The target was an acyl carrier protein from Bacillota.

Target sequence: MVLEKVIELLAEYKECDSSEIKADSTFDELELDSLDTVDLLMSFEDEFNVQLEMSEEIKTVADIVAVIEKQLA

Starting nanobody, numbered sequentially along the chain: QVQLVESGGGSVQAGGSLRLSCAASGTTSSIKVMGWFRQAPGKEREGVAALLTSGGYTYYADSVKGRFTVSLDNAKNTVYLQMNSLKPEDTALYYCAANERYFVYRFRESFVAYWGQGTQVTVSA

Predicted complex (target, then binder):
Amino acid sequence: MVLEKVIELLAEYKECDSSEIKADSTFDELELDSLDTVDLLMSFEDEFNVQLEMSEEIKTVADIVAVIEKQLA
Amino acid sequence: QVQLVESGGGSVQAGGSLRLSCAASGTTSSIKVMGWFRQAPGKEREGVAALLTSGGYTYYADSVKGRFTVSLDNAKNTVYLQMNSLKPEDTALYYCAANERYFVYRFRESFVAYWGQGTQVTVSA
């Protein structure tokens, strides 16, 4: 559920098909810079009603999903 | 459905000021970002300024920073663009825009859910 919604938001932002985005996709591979990431984090925070911070440890789609799931637990 | 109605455009000499207004009506609770784009003759439409309707962040294009101020009157669902120290290169058709996602740091035309009709701003040397 969280993974699927995160992928949907990423695909909306990238203007691409959701099938092009995988859990192991990196933000670098998706060509997302720091400004893109701020916009996306705000949208994730709104969608899941959580608070998120940028971290060097967050590099893949799966990483952000894990952070979100931990806060929802 | 949301409708956006701009006003306040006109002609001014370089160094002058204008204030644009954009009133939003309809189901405005879905709007997360409001702002302004502009299109000069022969150029692509570009983002000028935008704000989160919840507050906190305002976007400005580098070319207008320090001269333009975007603001919102939530009670009236009206966004304003105060344009000071106007230059001839600011001449363009200015469009009010609204997004339904929190996409403001990258203020892209493709994210716009609702557009106004445009209001002309002309700055003479």

The structures and effects on binding described here were plausible guesses from computation, and none was measured.

## Step 1: Thr28

We began with the starting nanobody as the reference, meaning the best design so far. The first substitution was Thr28 to Ile, at a CDR1 position with no steady hold on the target. Predicted binding was essentially unchanged, and the reference stayed. Ile28 found no partner either, although the binder's Arg101 gained a salt bridge to the target's Glu47.

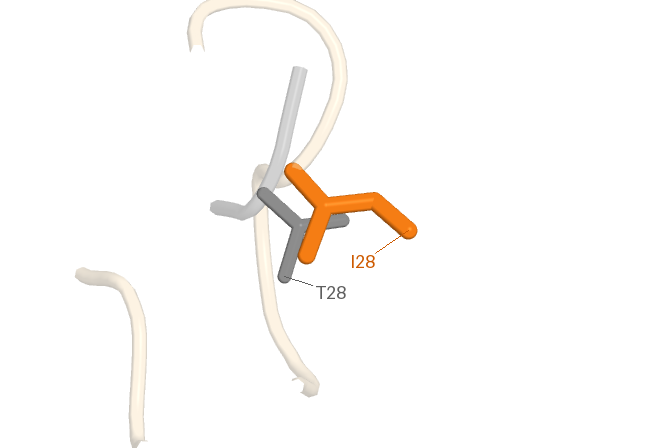
Thr28 to Ile, with the old side chain gray and the new one orange; target residues, blue in these close-ups, are too distant to appear. Only one of the repeated predictions is pictured each time, with dashes for its possible hydrogen bonds; only those that persist from model to model count as bonds in the text.

## Step 2: Ser110

In CDR3, Ser110 hydrogen-bonded to the target's Glu15, and this step took Ser110 to His. The substitution was predicted to be tolerated, without displacing the reference. Histidine rested against the target's Glu15 and hydrogen-bonded to its Tyr13 backbone, apparently an even trade.

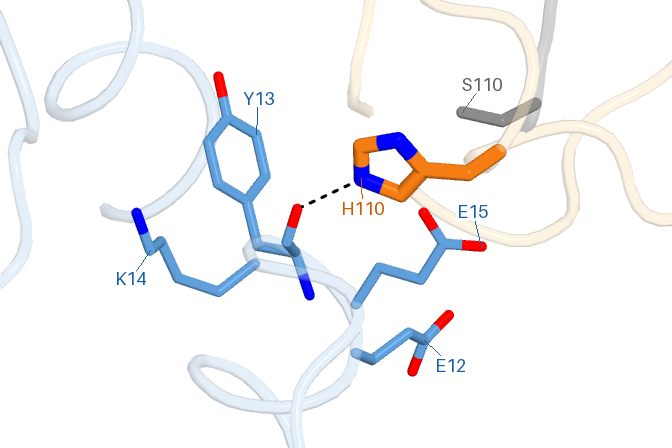
Ser110 to His, near the target's Tyr13 and Glu15.

## Step 3: Ser110 again

Next came Ser110 to Asn, at the same contact with the target's Glu15. The score hardly moved, so serine stayed. Asparagine kept the hydrogen bond and added some packing against that glutamate. The position seemed to accept various hydrogen-bond donors without much preference.

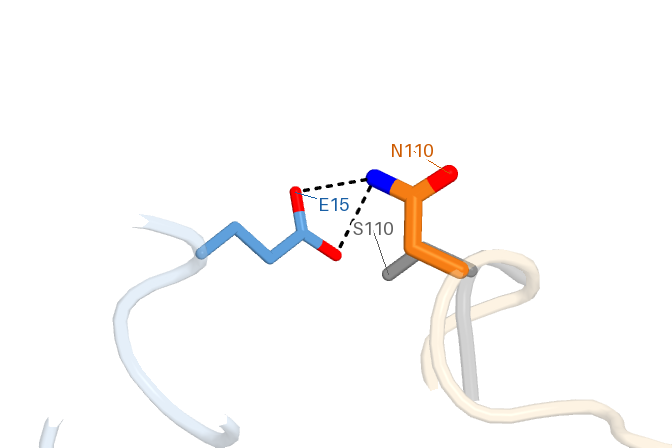
Ser110 to Asn, beside the target's Glu15.

## Step 4: Phe103

The substitution Phe103 to Met replaced a CDR3 ring that lay against the target's Tyr13 and Asp39. It was expected to leave affinity about the same, and was not kept. Methionine retained only the Tyr13 contact. The binder's Arg101 also exchanged its salt bridge to the target's Glu12 for a backbone hydrogen bond, but new packing by the binder's Tyr57 and Tyr102 may have compensated.

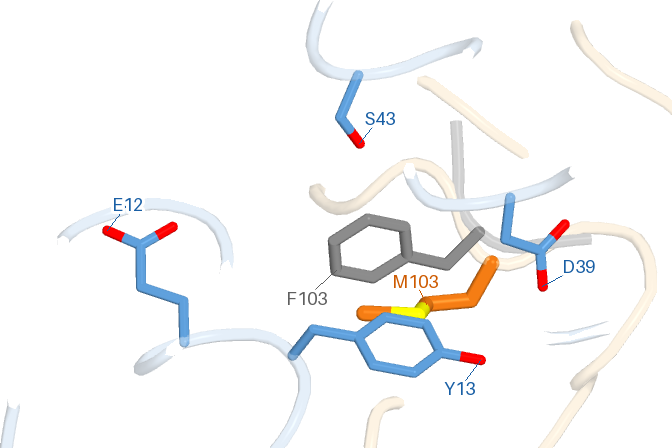
Phe103 to Met, among the target's Glu12, Tyr13, Asp39 and Ser43.

## Step 5: Tyr102, Ser110 and Phe111

This step combined Tyr102 to Arg, Ser110 to Glu and Phe111 to Gly in CDR3. The old residues had touched the target at Met42 and Asp46, at Glu15, and at Tyr13, respectively. Together the substitutions were predicted to weaken binding and were dropped. The variant could not be placed reliably on the target. Lost aromatic packing or an acid facing the target's Glu15 might have contributed.

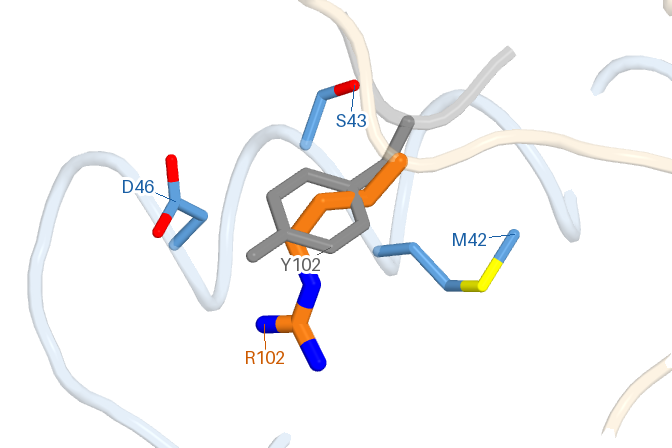
Tyr102 to Arg, with the variant laid onto the earlier pose near the target's Met42, Ser43 and Asp46.

## Step 6: Val104, Tyr105 and Ser110

Val104 to Ile, Tyr105 to Phe and Ser110 to Asp came together. Both Val104 and Tyr105 had made backbone hydrogen bonds to the target's Asp39, and Tyr105 also covered its Leu35, Val38 and Met42. Ser110 had bonded to its Glu15. The variant was inferior by the score, so the reference held. Its binding arrangement was uncertain. Repulsion between the new aspartate and the target's Glu15 was a possibility, though never isolated.

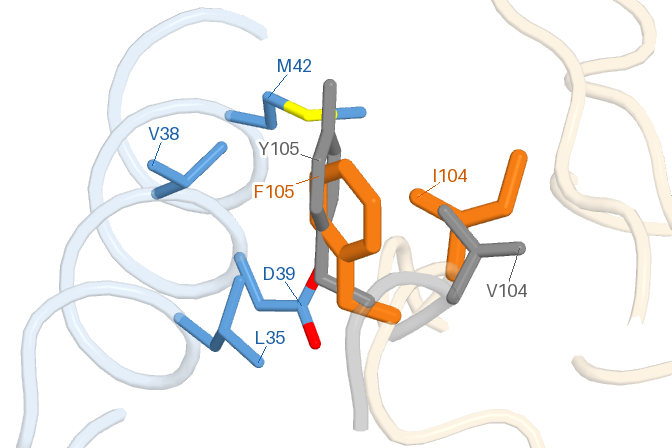
Tyr105 to Phe and Val104 to Ile, with the target's Leu35, Val38, Asp39 and Met42.

## Step 7: Arg101, Tyr102 and Arg106

Here the CDR3 substitutions were Arg101 to Phe, Tyr102 to Phe and Arg106 to His. Arg101 had formed a salt bridge with the target's Glu12, Tyr102 had lain on its Met42 and Asp46, and Arg106 had paired with its Asp33 and Asp36. The set was predicted to destabilize the complex and was discarded. No dependable pose emerged. Removing positive charge opposite an acidic surface could have mattered, but the effects could not be separated.

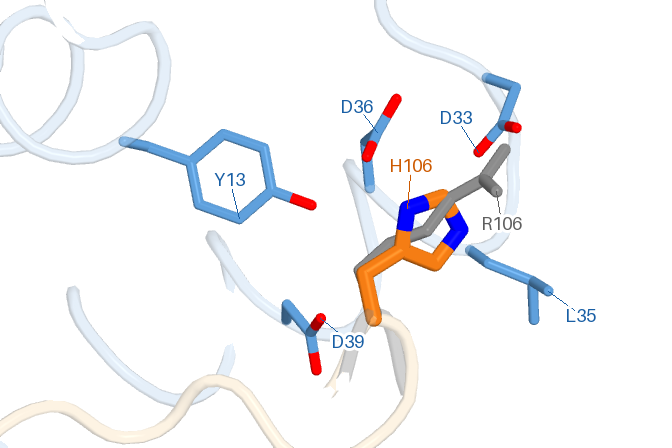
Arg106 to His, near the target's Asp33, Leu35, Asp36 and Asp39.

## Step 8: Leu52, Val104 and Arg106

This step brought Leu52 to Arg in CDR2, with Val104 to Leu and Arg106 to Val. Leu52 had only grazed the target's Met42, Val104 had bonded through its backbone to the target's Asp39, and Arg106 had made the aspartate salt bridges. The combination was predicted to be tolerated, and the reference stayed. With no trustworthy pose, contacts could not explain the tie, but it cautioned against calling Arg106 indispensable.

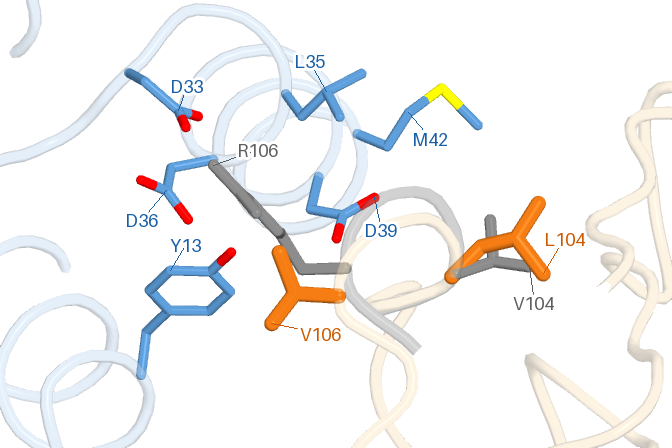
Arg106 to Val and Val104 to Leu, with the target's Asp33, Asp36, Asp39 and Met42.

## Step 9: Tyr102, Phe103 and Arg108

Tyr102 to Ser and Phe103 to Met were joined by Arg108 to His, also in CDR3. The rings had packed on the target's Met42, Asp46, Tyr13 and Asp39, while Arg108 had contacted its Tyr13 and formed a salt bridge with its Asp36. Affinity was expected to fall, and the variant was set aside. Its placement was unclear. Since Met103 alone had been neutral, suspicion fell on the other substitutions or the combination.

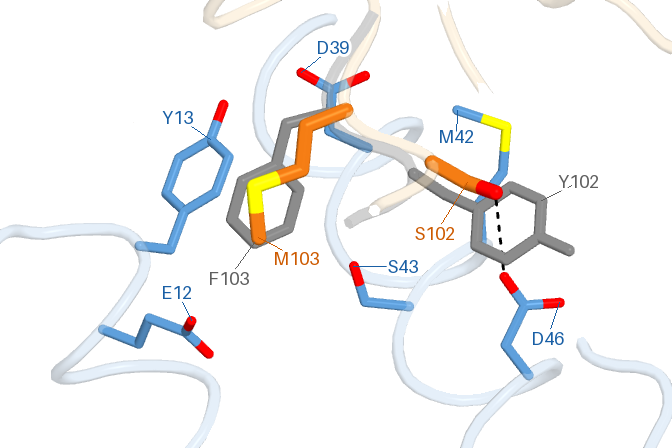
Tyr102 to Ser and Phe103 to Met, near the target's Tyr13, Asp39, Met42 and Asp46.

## Step 10: Phe103

The substitution Phe103 to Trp returned to the ring lying on the target's Tyr13 and Asp39. It was predicted to strengthen binding and became the reference. Tryptophan kept those contacts, reached the target's Glu12 and Ser43, and hydrogen-bonded to Ser43 and the Asp39 backbone. Its larger ring and NH donor probably supplied what both phenylalanine and methionine lacked.

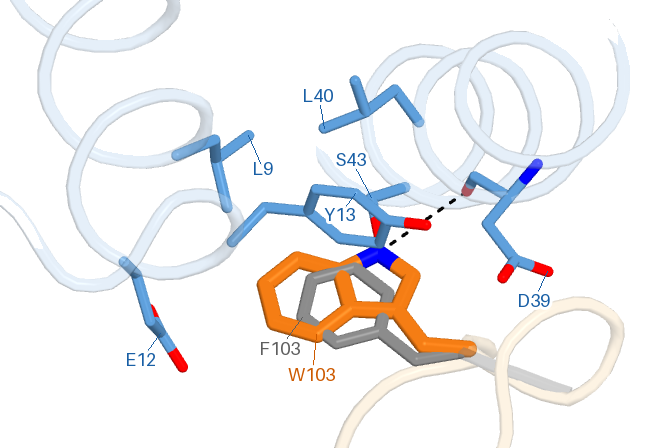
Phe103 to Trp, among the target's Glu12, Tyr13, Asp39 and Ser43.

## Step 11: Tyr102

Next door, Tyr102 to Pro replaced the ring resting on the target's Met42 and Asp46. This was predicted to stabilize the complex greatly, and it was carried forward. Proline packed against the target's Met42 and Ser43. The binder's Lys32 gained a salt bridge to the target's Asp46, its Tyr57 settled on Met42, and its Arg108 switched from the target's Asp36 to Glu15. Proline may have stiffened the loop while leaving room for neighbors to approach.

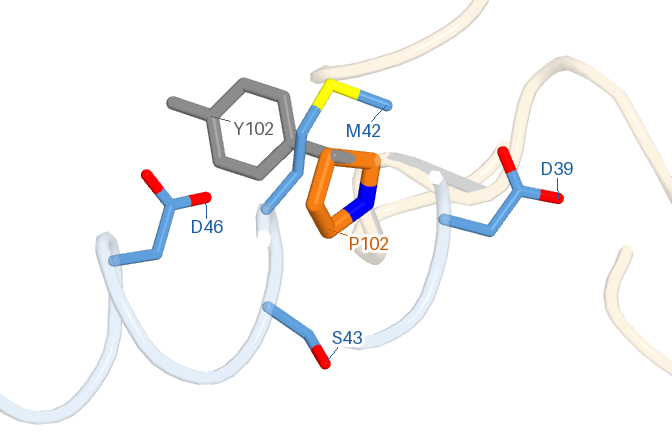
Tyr102 to Pro, beside the target's Met42, Ser43 and Asp46.

## Step 12: Glu100 and Tyr105

Glu100 to Lys was paired with Tyr105 to Phe in CDR3. Glu100 had no lasting target contact, while Tyr105 covered the target's Leu35, Val38 and Asp39. The pair was predicted to be advantageous and entered the reference. Lys100 found no partner and Phe105 kept the same contacts, so these did not explain the gain. Charge reversal might have suited the acidic target, or the largely nonpolar patch might have preferred a ring without a hydroxyl.

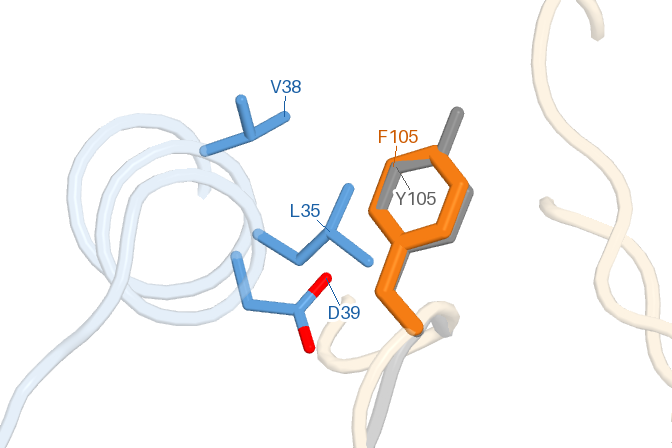
Tyr105 to Phe, against the target's Leu35, Val38 and Asp39.

## Step 13: Tyr57 and Phe111

This step made Tyr57 to Arg in CDR2 and Phe111 to Glu. Tyr57 had rested on the target's Val38 and Met42, and Phe111 on its Tyr13 and Glu15. The result was far inferior by the score and was rejected. Arg57 moved to the target's Glu45 and Asn49, Glu111 lost steady contact, and the binder's Trp103 lost its hydrogen bonds. Exchanging both rings for charged groups seemed to have shifted the binder out of register.

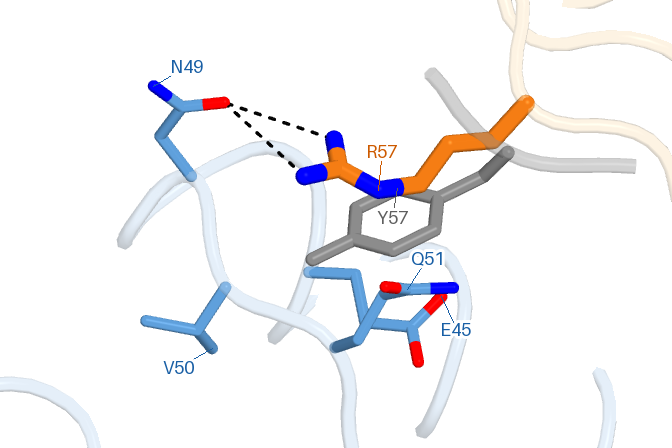
Tyr57 to Arg, with the old binder laid onto the new pose near the target's Glu45 and Asn49.

## Step 14: Trp103 and Phe105

Trp103 to Phe came with Phe105 to Arg. Tryptophan had hydrogen-bonded to the target's Ser43 and Asp39 backbone, and Phe105 had covered its Leu35, Val38 and Asp39. Binding was predicted to weaken sharply, leaving the reference in place. Phe103 lacked those hydrogen bonds, undoing step 10. Arg105 kept its predecessor's contacts, but a charge beside leucine and valine may have added to the cost.

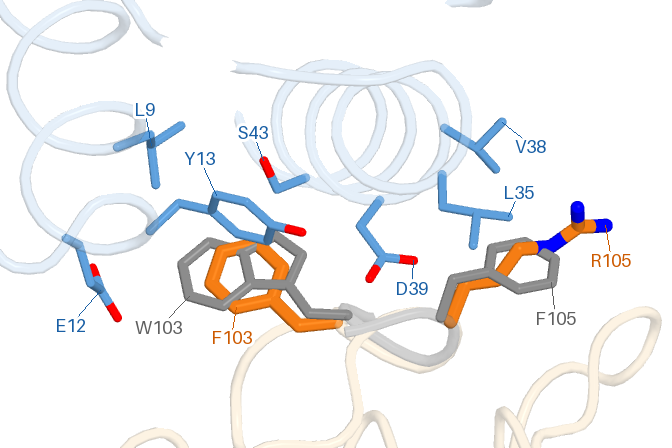
Trp103 to Phe and Phe105 to Arg, with the target's Tyr13, Leu35, Val38, Asp39 and Ser43.

## Step 15: Leu52, Tyr57 and Pro102

Leu52 to Val, Tyr57 to Val and Pro102 to Leu altered residues that all touched the target's Met42. The set was predicted to be severely damaging and was not kept. Neither valine held on to the target. Leu102 contacted the target's Met42 and Asp46, as tyrosine once had, and the binder's Trp103 lost its bond to the Asp39 backbone. Both shorter CDR2 side chains and a looser CDR3 were plausible causes.

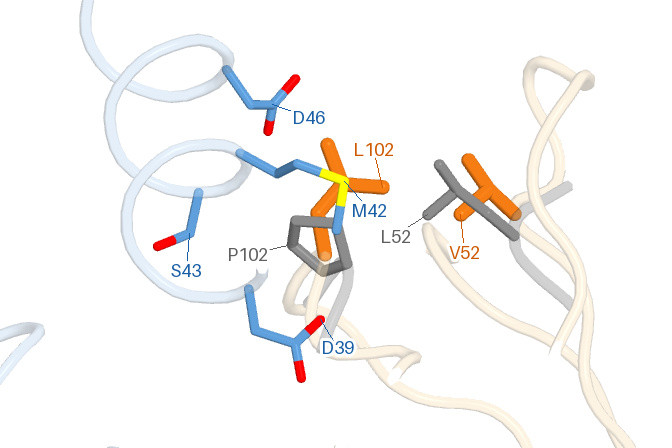
Pro102 to Leu and Leu52 to Val, near the target's Met42, Ser43 and Asp46.

## Step 16: Phe111

Phe111 to Trp enlarged the ring that lay on the target's Tyr13 and Glu15. The substitution was expected to reduce affinity, so the reference stayed. Tryptophan packed on the target's Tyr13 and hydrogen-bonded to its backbone, but lost touch with Glu15. The bulkier ring perhaps fitted less well in these surroundings, despite the added bond.

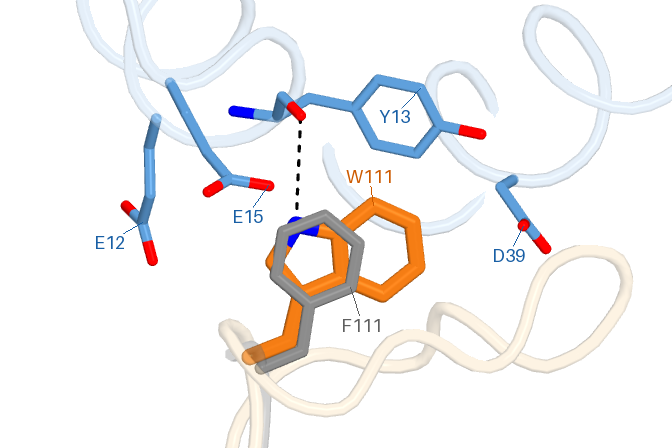
Phe111 to Trp, near the target's Glu12, Tyr13 and Glu15.

## Step 17: Asn99, Phe105 and Phe111

This step combined Asn99 to Leu in CDR3, Phe105 to Leu and Phe111 to Trp. Asn99 had no steady target partner, Phe105 covered the target's Leu35, Val38 and Asp39, and Phe111 touched its Tyr13 and Glu15. The variant was superior by the score and became the reference. Leu99 stayed clear of the target, Leu105 preserved the old contacts, and Trp111 packed on Tyr13, so the contacts offered little explanation. Because Trp111 alone had scored worse, one or both leucines presumably outweighed or accommodated it.

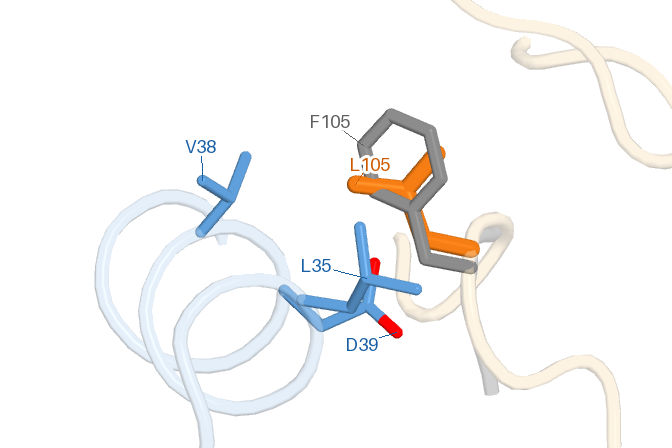
Phe105 to Leu, against the target's Leu35, Val38 and Asp39.

## Step 18: Leu52 and Tyr57

In CDR2, Leu52 to Phe accompanied Tyr57 to Phe. Leu52 had just brushed the target's Met42, while Tyr57 lay on its Val38 and Met42. The pair was predicted to destabilize the complex and was dropped. Both new rings packed on Met42, and Phe57 still reached Val38. Crowding or the missing hydroxyl might have mattered, but the contacts showed no clear cause.

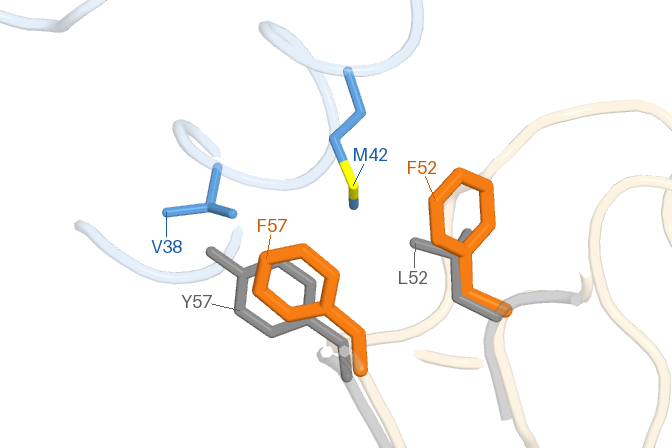
Tyr57 to Phe and Leu52 to Phe, beside the target's Val38 and Met42.

## The resulting design

The best design came from step 17. It carried Asn99 to Leu, Glu100 to Lys, Tyr102 to Pro, Phe103 to Trp, Tyr105 to Leu and Phe111 to Trp. It was predicted to bind far more strongly than the start, with a confidently modelled interface.

Final sequence: QVQLVESGGGSVQAGGSLRLSCAASGTTSSIKVMGWFRQAPGKEREGVAALLTSGGYTYYADSVKGRFTVSLDNAKNTVYLQMNSLKPEDTALYYCAALKRPWVLRFRESWVAYWGQGTQVTVSA

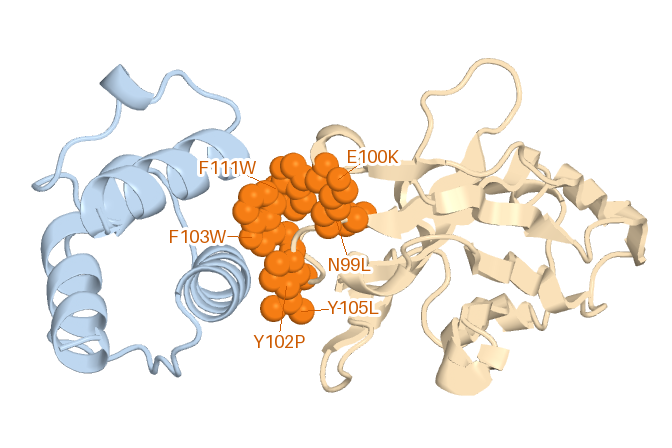
The whole final complex, with the target pale blue, the binder pale orange and side chains that differ from the start as orange spheres.

The predictions favored a CDR3 anchored on the target's Asp39 through the backbone of binder residues 104 to 106. The clearest gains came from compact, rigid Pro102 against the target's Met42 and Ser43, and from Trp103, a broad ring that could also donate a hydrogen bond. They also favored a nonpolar residue at binder position 105 over the target's Leu35 and Val38, Tyr57 over its Val38 and Met42, and an aromatic residue at 111 against its Tyr13.

Around this core, the binder's Lys32, Arg101 and Arg106 met the target's Asp46, Glu12, and Asp33 with Asp36, respectively, though none was tested alone. A neutral hydrogen-bond donor sufficed at binder position 110. The predictions argued against giving up Pro102 or Trp103, placing acids at 110 or 111, putting charges at 57 or 105, and shrinking the side chains around the target's Met42, although these warnings came mostly from combined substitutions.